User: The target is a flagellar protein from Bacillaceae.

Target sequence: MGELANCPRCNALFMKEFKTICDKCYKEEERDFDTVYQFIRKKENRTSTVDEVVEATGVKRDIIMKFVKEGRLRTSIFSNLTYPCQKCGEPIKEGKICENCTSEINNELKREQEIEEVEKANKIKERKHSTYISEVTSRKNHR

Starting minibinder: DRLERAIRRMRRDFLRNRRNPRNYRFEFGGYIIERIPDDDDDDDDYFFIARDKRRGRRYLFAIRQ

Predicted structure:
């Protein structure tokens, strides 16, 4: 089931189902896809980087990176069609950040949780130590 | 996903055929998969375009021999 949306490239109204852009912009991207795949599938060009493809074809870097991110170039034999990790710049083929940066973030979160747990335990000890009031004995008399 | 299932079914069919016809075509799961003619006789890889029948979006993949 689709929904009406504005094309992010040209702002035209279209029915968004599997496409994320309008038909005009879609046809332009498919023309660019044709250009890229005819170049990259050749044996001598198969190991090209994104920048080498830009130089040879004139297709914009952002468009080629979009094809890679969308999985439209789906074989490991295009091993040099990578884009930089948003955090460290290391070449990746999927996602926004590399596995190393993902591990660093997870380790930081785990350490922060551990520190927070220790601080909560310390505050509980301080409250127990400073709150020495015998309220239980006063409730007995209500009878 | 749907595309991965179509590629797996196509791979099974293509490899069982024992032939590499220039106009090989396979259809499954809303995708049409066609072989791209190879310009290089020494190439071990077979290239295919999968096209989403509904939207026409195309995906390039290869099968390595």
């Amino acid at each position: 089931m689709g929904e009406l949306a504005n094309c992010p490239r040209c702002n035209a109204l279209f029915m968004k189902e599997f496409k994320t852009i309008c038909d005009k912009c879609y046809k332009e991207e498919e023309r660019d896809f044709d250009t890229v795949y005819q170049f990259i599938r050749k044996k001598e060009n198969r190991t090209s980087t994104v920048d080498e493809v830009v130089e040879a074809t004139g297709v914009k870097r952002d468009i080629i990176m979009k094809f890679v991110k969308e999985g439209r170039l789906r074989t490991s034999i295009f091993s040099n069609l990578t884009y930089p990790c948003q955090k460290c710049g290391e070449p990746i083929k999927e996602g926004k950040i590399c596995e190393n940066c993902t591990s660093e973030i997870n380790n930081e979160l785990k350490r922060e949780q551990e520190i927070e747990e220790v601080e909560k335990a310390n505050k509980i000890k301080e409250r127990k130590h400073s709150t020495y009031i015998s309220e239980v004995t006063s409730r007995k008399n209500h009878r | 996903d749907r595309l991965e299932r179509a590629i797996r079914r196509m791979r099974r069919d293509f490899l069982r055929n024992r032939r590499n016809p220039r106009n090989y075509r396979f259809e499954f799961g809303g995708y049409i998969i066609e072989r791209i003619p190879d310009d290089d006789d020494d190439d071990d890889d077979y290239f295919f375009i999968a096209r989403d029948k509904r939207r026409g979006r195309r995906y390039l993949f290869a099968i390595r021999q």

All structures and outcomes here come from comparing computer predictions, not from measurements. What does Leu3Tyr + Ile36Val do to the binder?

Model: Leu3, in the first helix, rests on target Arg74, and loop residue Ile36 lies against target Tyr37 and Arg41. The design ranks about the same as the start, which is kept. Tyr3 only grazes the target, while Val36 retains both partners, suggesting that a smaller aliphatic side chain can cover that patch.

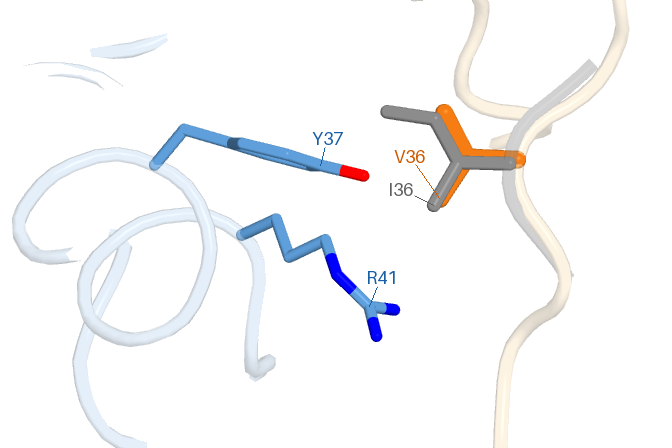
Ile36Val beside target Tyr37 and Arg41, with the old side chain gray, the new one orange and target residues blue. Throughout, dashed lines are the polar contacts of just the one model drawn; the text counts only contacts that most of the models share.

User: What about Arg55Thr + Arg57Gln + Ala62Pro + Arg64Pro?

Model: Loop residue Arg55 touches target Phe18 and Tyr26. On the fourth strand, Arg57 meets target Tyr26 and Arg72 and forms a salt bridge with target Glu30, while Ala62 and Arg64 touch target Ile77. The ranking is essentially unchanged, so the start stays. Thr55 adds target Lys19 and Pro62 keeps its contact, but Gln57 loses the bridge and Pro64 disengages. Relieving repulsion near target Arg72 may offset those losses.

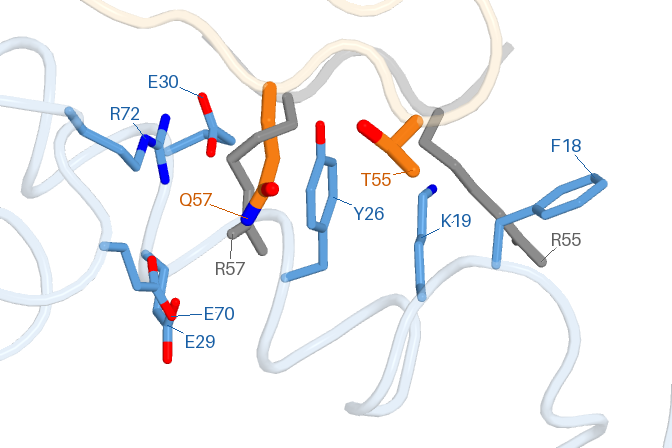
Arg57Gln and Arg55Thr with target Phe18, Tyr26, Glu30 and Arg72.

User: And Asp45Glu + Phe47Tyr + Arg64Glu?

Model: On the third strand, Asp45 pairs with target Arg46, and Phe47 sits among target Arg41, Arg46 and Phe78. Binder Asp45 and Arg64 also touch target Ile77. This ranks far worse than the start. The binder cannot be placed reliably, so there are no contacts to show which substitution is responsible.

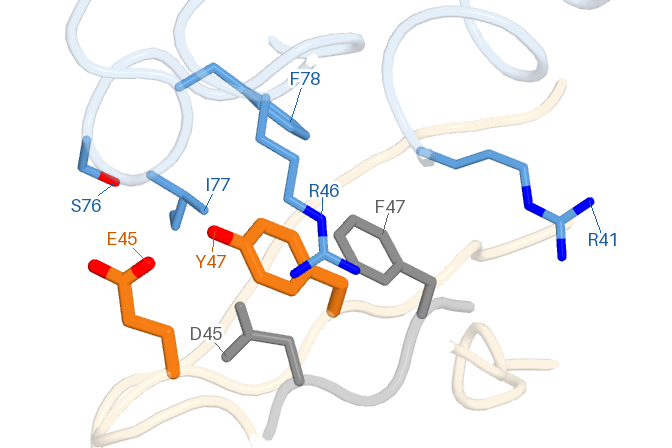
Phe47Tyr and Asp45Glu with target Arg41, Arg46, Ile77 and Phe78.

User: How does Ile36Leu + Arg55Met fare?

Model: Ile36 covers target Tyr37 and Arg41, and Arg55 leans on target Phe18, with a backbone hydrogen bond to target Tyr26. The pair ranks better and becomes the best design so far. Both new residues keep those contacts, and Met55 also reaches target Lys19. Leucine may fit more snugly, or an uncharged methionine may suit the lysine's surroundings, but the effects cannot be separated.

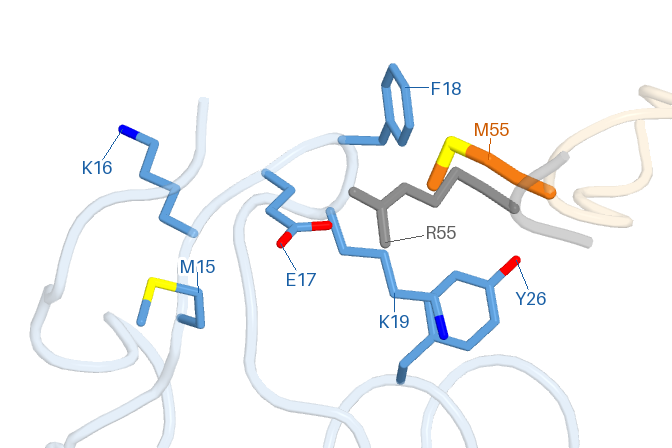
Arg55Met with target Phe18, Lys19 and Tyr26.

User: Building on that, what does Phe47Val + Gly56Val do?

Model: Phe47 now contacts target Arg41, Arg46, Ile77 and Phe78, while Gly56, on the fourth strand, skims target Tyr26 and Glu30. The result ranks far worse and is dropped. Val56 makes a backbone hydrogen bond to target Tyr26, but Val47 hardly reaches the arginines and loses both hydrophobic partners. Valine is probably too small to replace the ring.

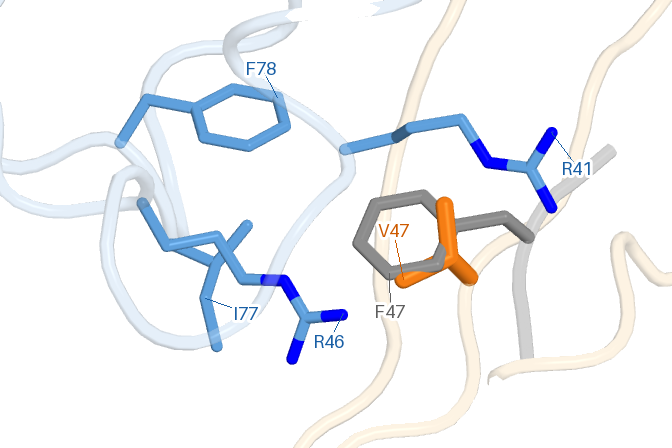
Phe47Val with target Arg41, Arg46, Ile77 and Phe78.

User: What happens with Leu3Ile + Arg58Ala?

Model: Leu3 only brushes target Arg74. Arg58, on the fourth strand, forms salt bridges with target Glu30 and Asp34, lies against target Phe33 and has a backbone hydrogen bond to target Arg72. This ranks level with the best design so far and is not adopted. Ile3 has no lasting contact, and Ala58 keeps only the packing and the backbone bond, so the salt bridges appear dispensable.

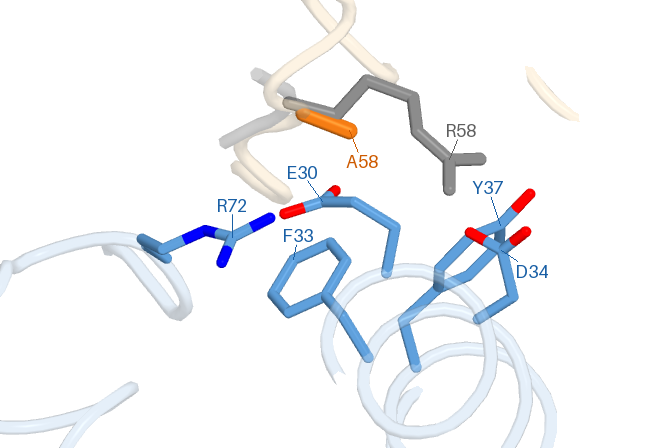
Arg58Ala with target Glu30, Phe33, Asp34 and Arg72.

User: And Leu36Trp + Asp45Phe?

Model: Leu36 sits on target Tyr37 and Arg41, and Asp45 engages target Arg46 and Ile77. The design ranks far worse. Trp36 keeps its partners, but Phe45 finds none. Binder Pro37 and Phe47 also lose target Arg41, and binder Asp43 loses its bridge to target Arg46. The bulky tryptophan may displace this region, though it is not tested alone.

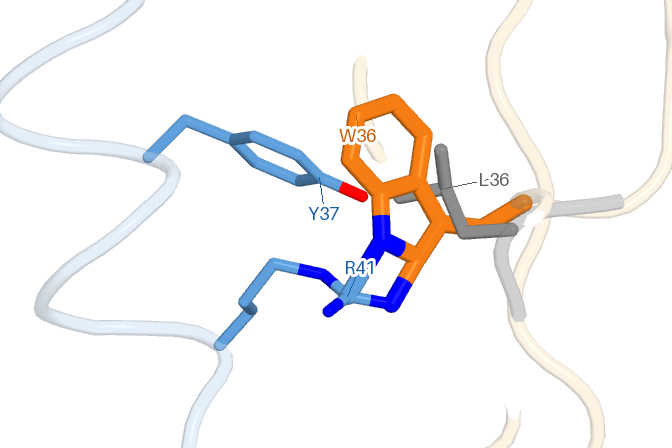
Leu36Trp with target Tyr37 and Arg41.

User: What about Glu4Phe + Pro37Glu + Leu60Met?

Model: Helix residue Glu4 grazes target Arg74, and the loop backbone at Pro37 hydrogen-bonds to target Arg41. Leu60, on the fourth strand, nestles among target Tyr37, Leu73 and Phe78 and pairs its backbone with target Arg72 and Arg74. This one ranks worse. Phe4 makes no stable contact, Glu37 loses the hydrogen bond, and Met60 keeps leucine's contacts while adding target Arg41. A looser loop or the more flexible methionine could be the cost.

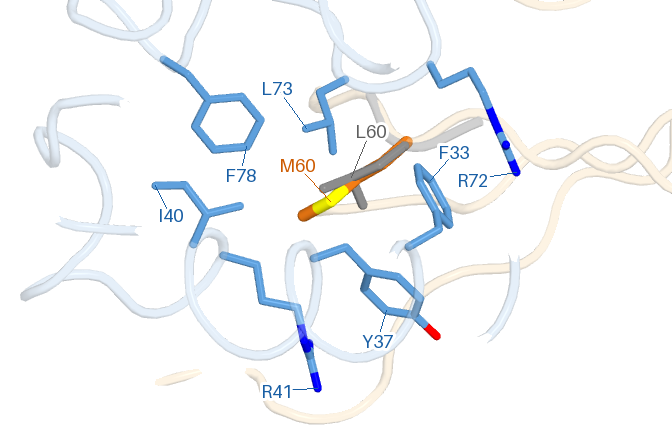
Leu60Met with target Tyr37, Arg41, Leu73 and Phe78.

User: How does Leu3Pro + Asp45Gln + Arg57Met + Tyr59Ile compare?

Model: Leu3 is at the edge of target Arg74, Asp45 bridges to target Arg46, and Arg57 now bridges to target Glu70. Arg57 and its strand neighbour Tyr59 both lean on target Arg72. It ranks worse than the best design so far. Both bridges vanish, although Met57 and Ile59 still touch target Arg72 and Ile59 adds target Arg74. Pro3 loses contact and may disturb its helix, so the cause is uncertain.

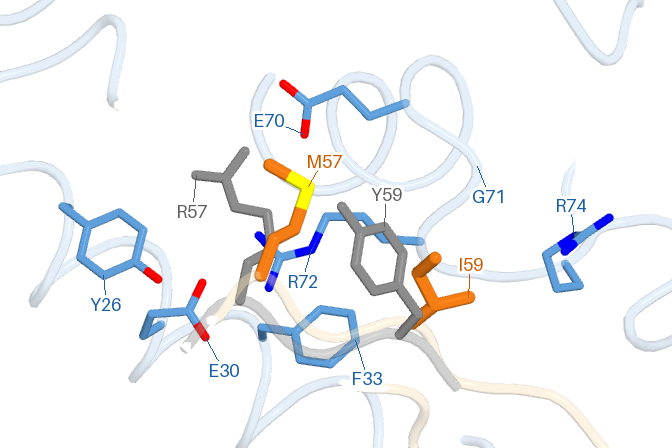
Arg57Met and Tyr59Ile with target Glu70, Arg72 and Arg74.

User: And Leu3Val + Arg58Tyr?

Model: Leu3 has little contact, while Arg58 spans target Glu30, Phe33 and Asp34. The combination ranks far worse. Val3 stays marginal, and Tyr58 gives up the salt bridges and presses against target Phe33 and Tyr37. Since alanine loses the same bridges without evident cost, a poorly fitting ring is the likelier explanation.

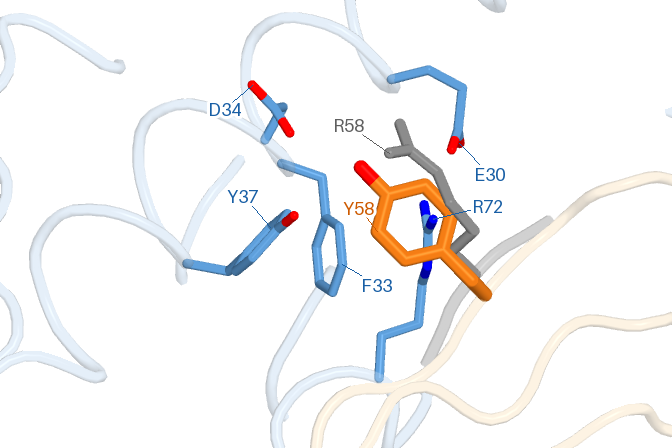
Arg58Tyr with target Glu30, Phe33, Asp34 and Tyr37.

User: What does Glu4Asp + Phe47Trp + Met55Thr give?

Model: Glu4 skims target Arg74, Phe47 occupies the site lined by target Arg41, Arg46, Ile77 and Phe78, and Met55 touches target Phe18 and Lys19. The ranking holds steady, and nothing is carried forward. Asp4 bridges to target Arg74, Trp47 keeps the ring's partners, and Thr55 loses target Lys19. The site seems to have room for a larger aromatic.

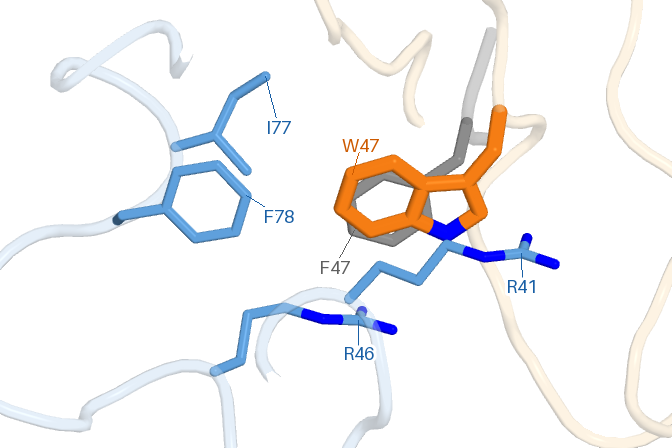
Phe47Trp with target Arg41, Arg46, Ile77 and Phe78.

User: What about Glu4Asp + Asp42Lys + Ala62Glu?

Model: Glu4 lightly contacts target Arg74, loop residue Asp42 brushes target Lys43, and Ala62 rests on target Ile77. This ranks about the same and is set aside. Asp4 again forms its bridge, Lys42 has no consistent partner, and Glu62 shifts to target Thr75 and Ser76, hydrogen-bonding to the serine's backbone. Binder Asp43 and Asp45 lose their bridges to target Arg46, so gains and losses may cancel.

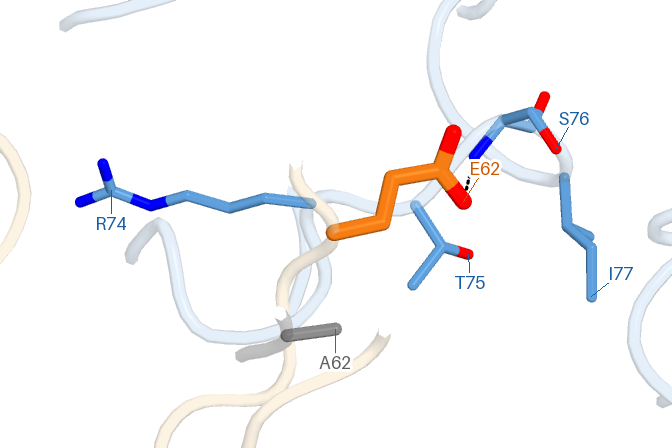
Ala62Glu with target Thr75, Ser76 and Ile77.

User: And Asp45Tyr + Met55Thr + Ala62Val?

Model: Asp45 pairs with target Arg46 and, like Ala62, touches target Ile77, while Met55 lies on target Phe18 and Lys19. This ranks better, making it the best design so far. Tyr45 and Val62 both contact target Ile77, the salt bridge is gone, and Thr55 keeps only its backbone bond to target Tyr26. More nonpolar surface around the isoleucine may help, though no substitution is isolated.

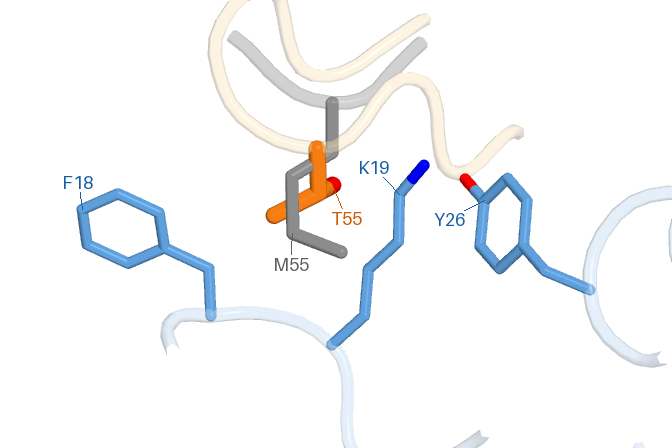
Met55Thr with target Phe18, Lys19 and Tyr26.

User: From there, what does Phe47Trp + Arg57Gln + Phe61Leu + Val62Ala do?

Model: Phe47 touches target Arg41, Arg46 and Ile77, but no longer target Phe78. Arg57 bridges to target Glu70 close to the like-charged target Arg72. Further along that strand, Phe61 meets target Arg74 and Val62 meets target Ile77. The design ranks better, and all four substitutions are kept. Trp47 regains target Phe78, Gln57 hydrogen-bonds to target Glu70, Leu61 makes only glancing contact, and Ala62 still touches the isoleucine. Fuller packing and less repulsion are plausible reasons, although Trp47 and Gln57 each appear earlier in designs that show no gain.

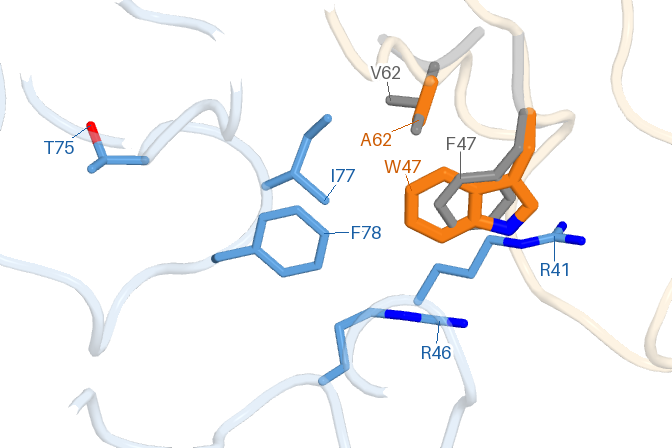
Phe47Trp and Val62Ala with target Arg41, Arg46, Ile77 and Phe78.

User: How about Asn17Arg + Tyr45Phe + Ala62Pro?

Model: Loop residue Asn17 has no regular target contact, Tyr45 now lies against target Arg46, and Ala62 touches target Ile77. There is no real change in rank, so the best design so far stands. Arg17 stays unengaged, Phe45 contacts target Arg46 and Ile77, and Pro62 keeps alanine's partner. The tyrosine hydroxyl appears unnecessary.

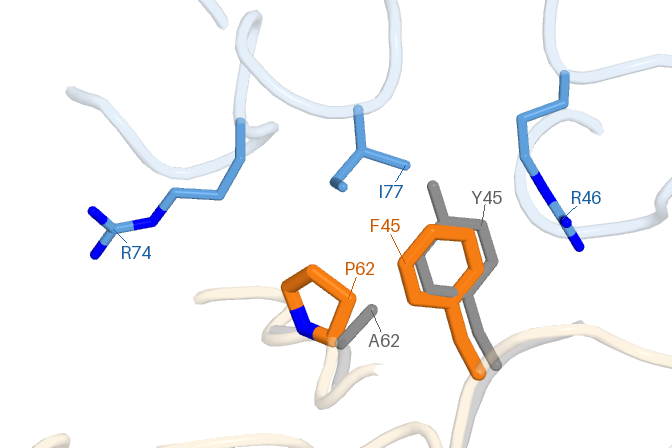
Tyr45Phe and Ala62Pro with target Arg46, Arg74 and Ile77.

User: And Leu3Gln + Tyr59Glu + Leu60Asn?

Model: Leu3 grazes target Arg74, Tyr59 covers target Gly71 and Arg72, and Leu60 sits among target Tyr37, Leu73 and Phe78. This ranks far worse. Gln3 disengages, Glu59 keeps only target Arg72, and Asn60 loses target Leu73 and Phe78 despite hydrogen-bonding to the target backbone. A polar side chain in that hydrophobic site is the probable cause, though the other substitutions may contribute.

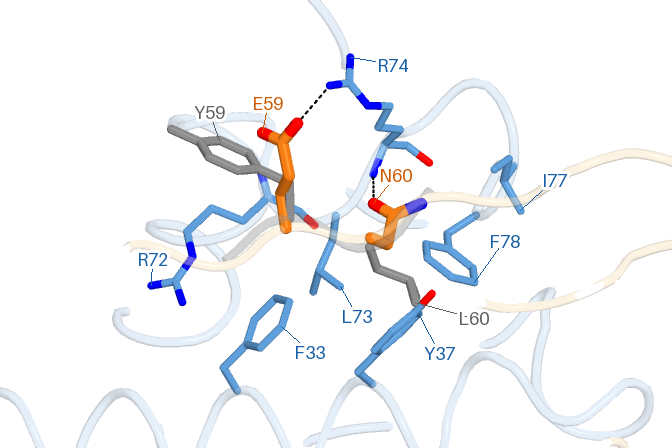
Leu60Asn and Tyr59Glu with target Tyr37, Arg72, Leu73 and Phe78.

User: Which design is best overall, and what does this target want?

Model: The best carries Ile36Leu + Asp45Tyr + Phe47Trp + Arg55Thr + Arg57Gln + Phe61Leu. It ranks far better than the start, and its interface is predicted with confidence.

Final sequence: DRLERAIRRMRRDFLRNRRNPRNYRFEFGGYIIERLPDDDDDDDYYWFIARDKRTGQRYLLAIRQ

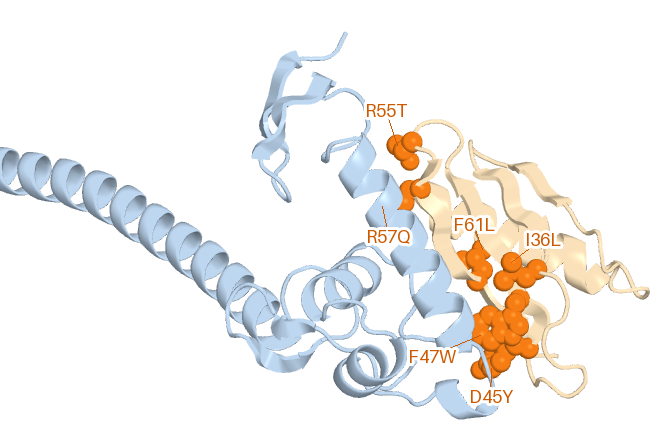
The final complex, with the target pale blue, the binder pale orange and side chains that differ from the start as orange spheres.

The predictions favor a hydrophobic core at the interface: leucine at binder position 60 against target Tyr37, Leu73 and Phe78, tryptophan or phenylalanine at 47 among target Arg41, Arg46, Ile77 and Phe78, and a moderate aliphatic side chain such as leucine at 36. Backbone hydrogen bonds from binder positions 58 and 60 hold the fourth strand against target Arg72.

Around that core, the best-ranked binders have tyrosine or phenylalanine at 45, neutral residues at 55 and 57, tyrosine at 59 and a compact residue at 62. Individual salt bridges seem to matter less than fit, with alanine tolerated in place of arginine at 58.

Because the substitutions come in groups, the cautions are inferences. The predictions argue against shrinking binder position 47, making 60 polar, or placing a bulky ring at 36 or 58.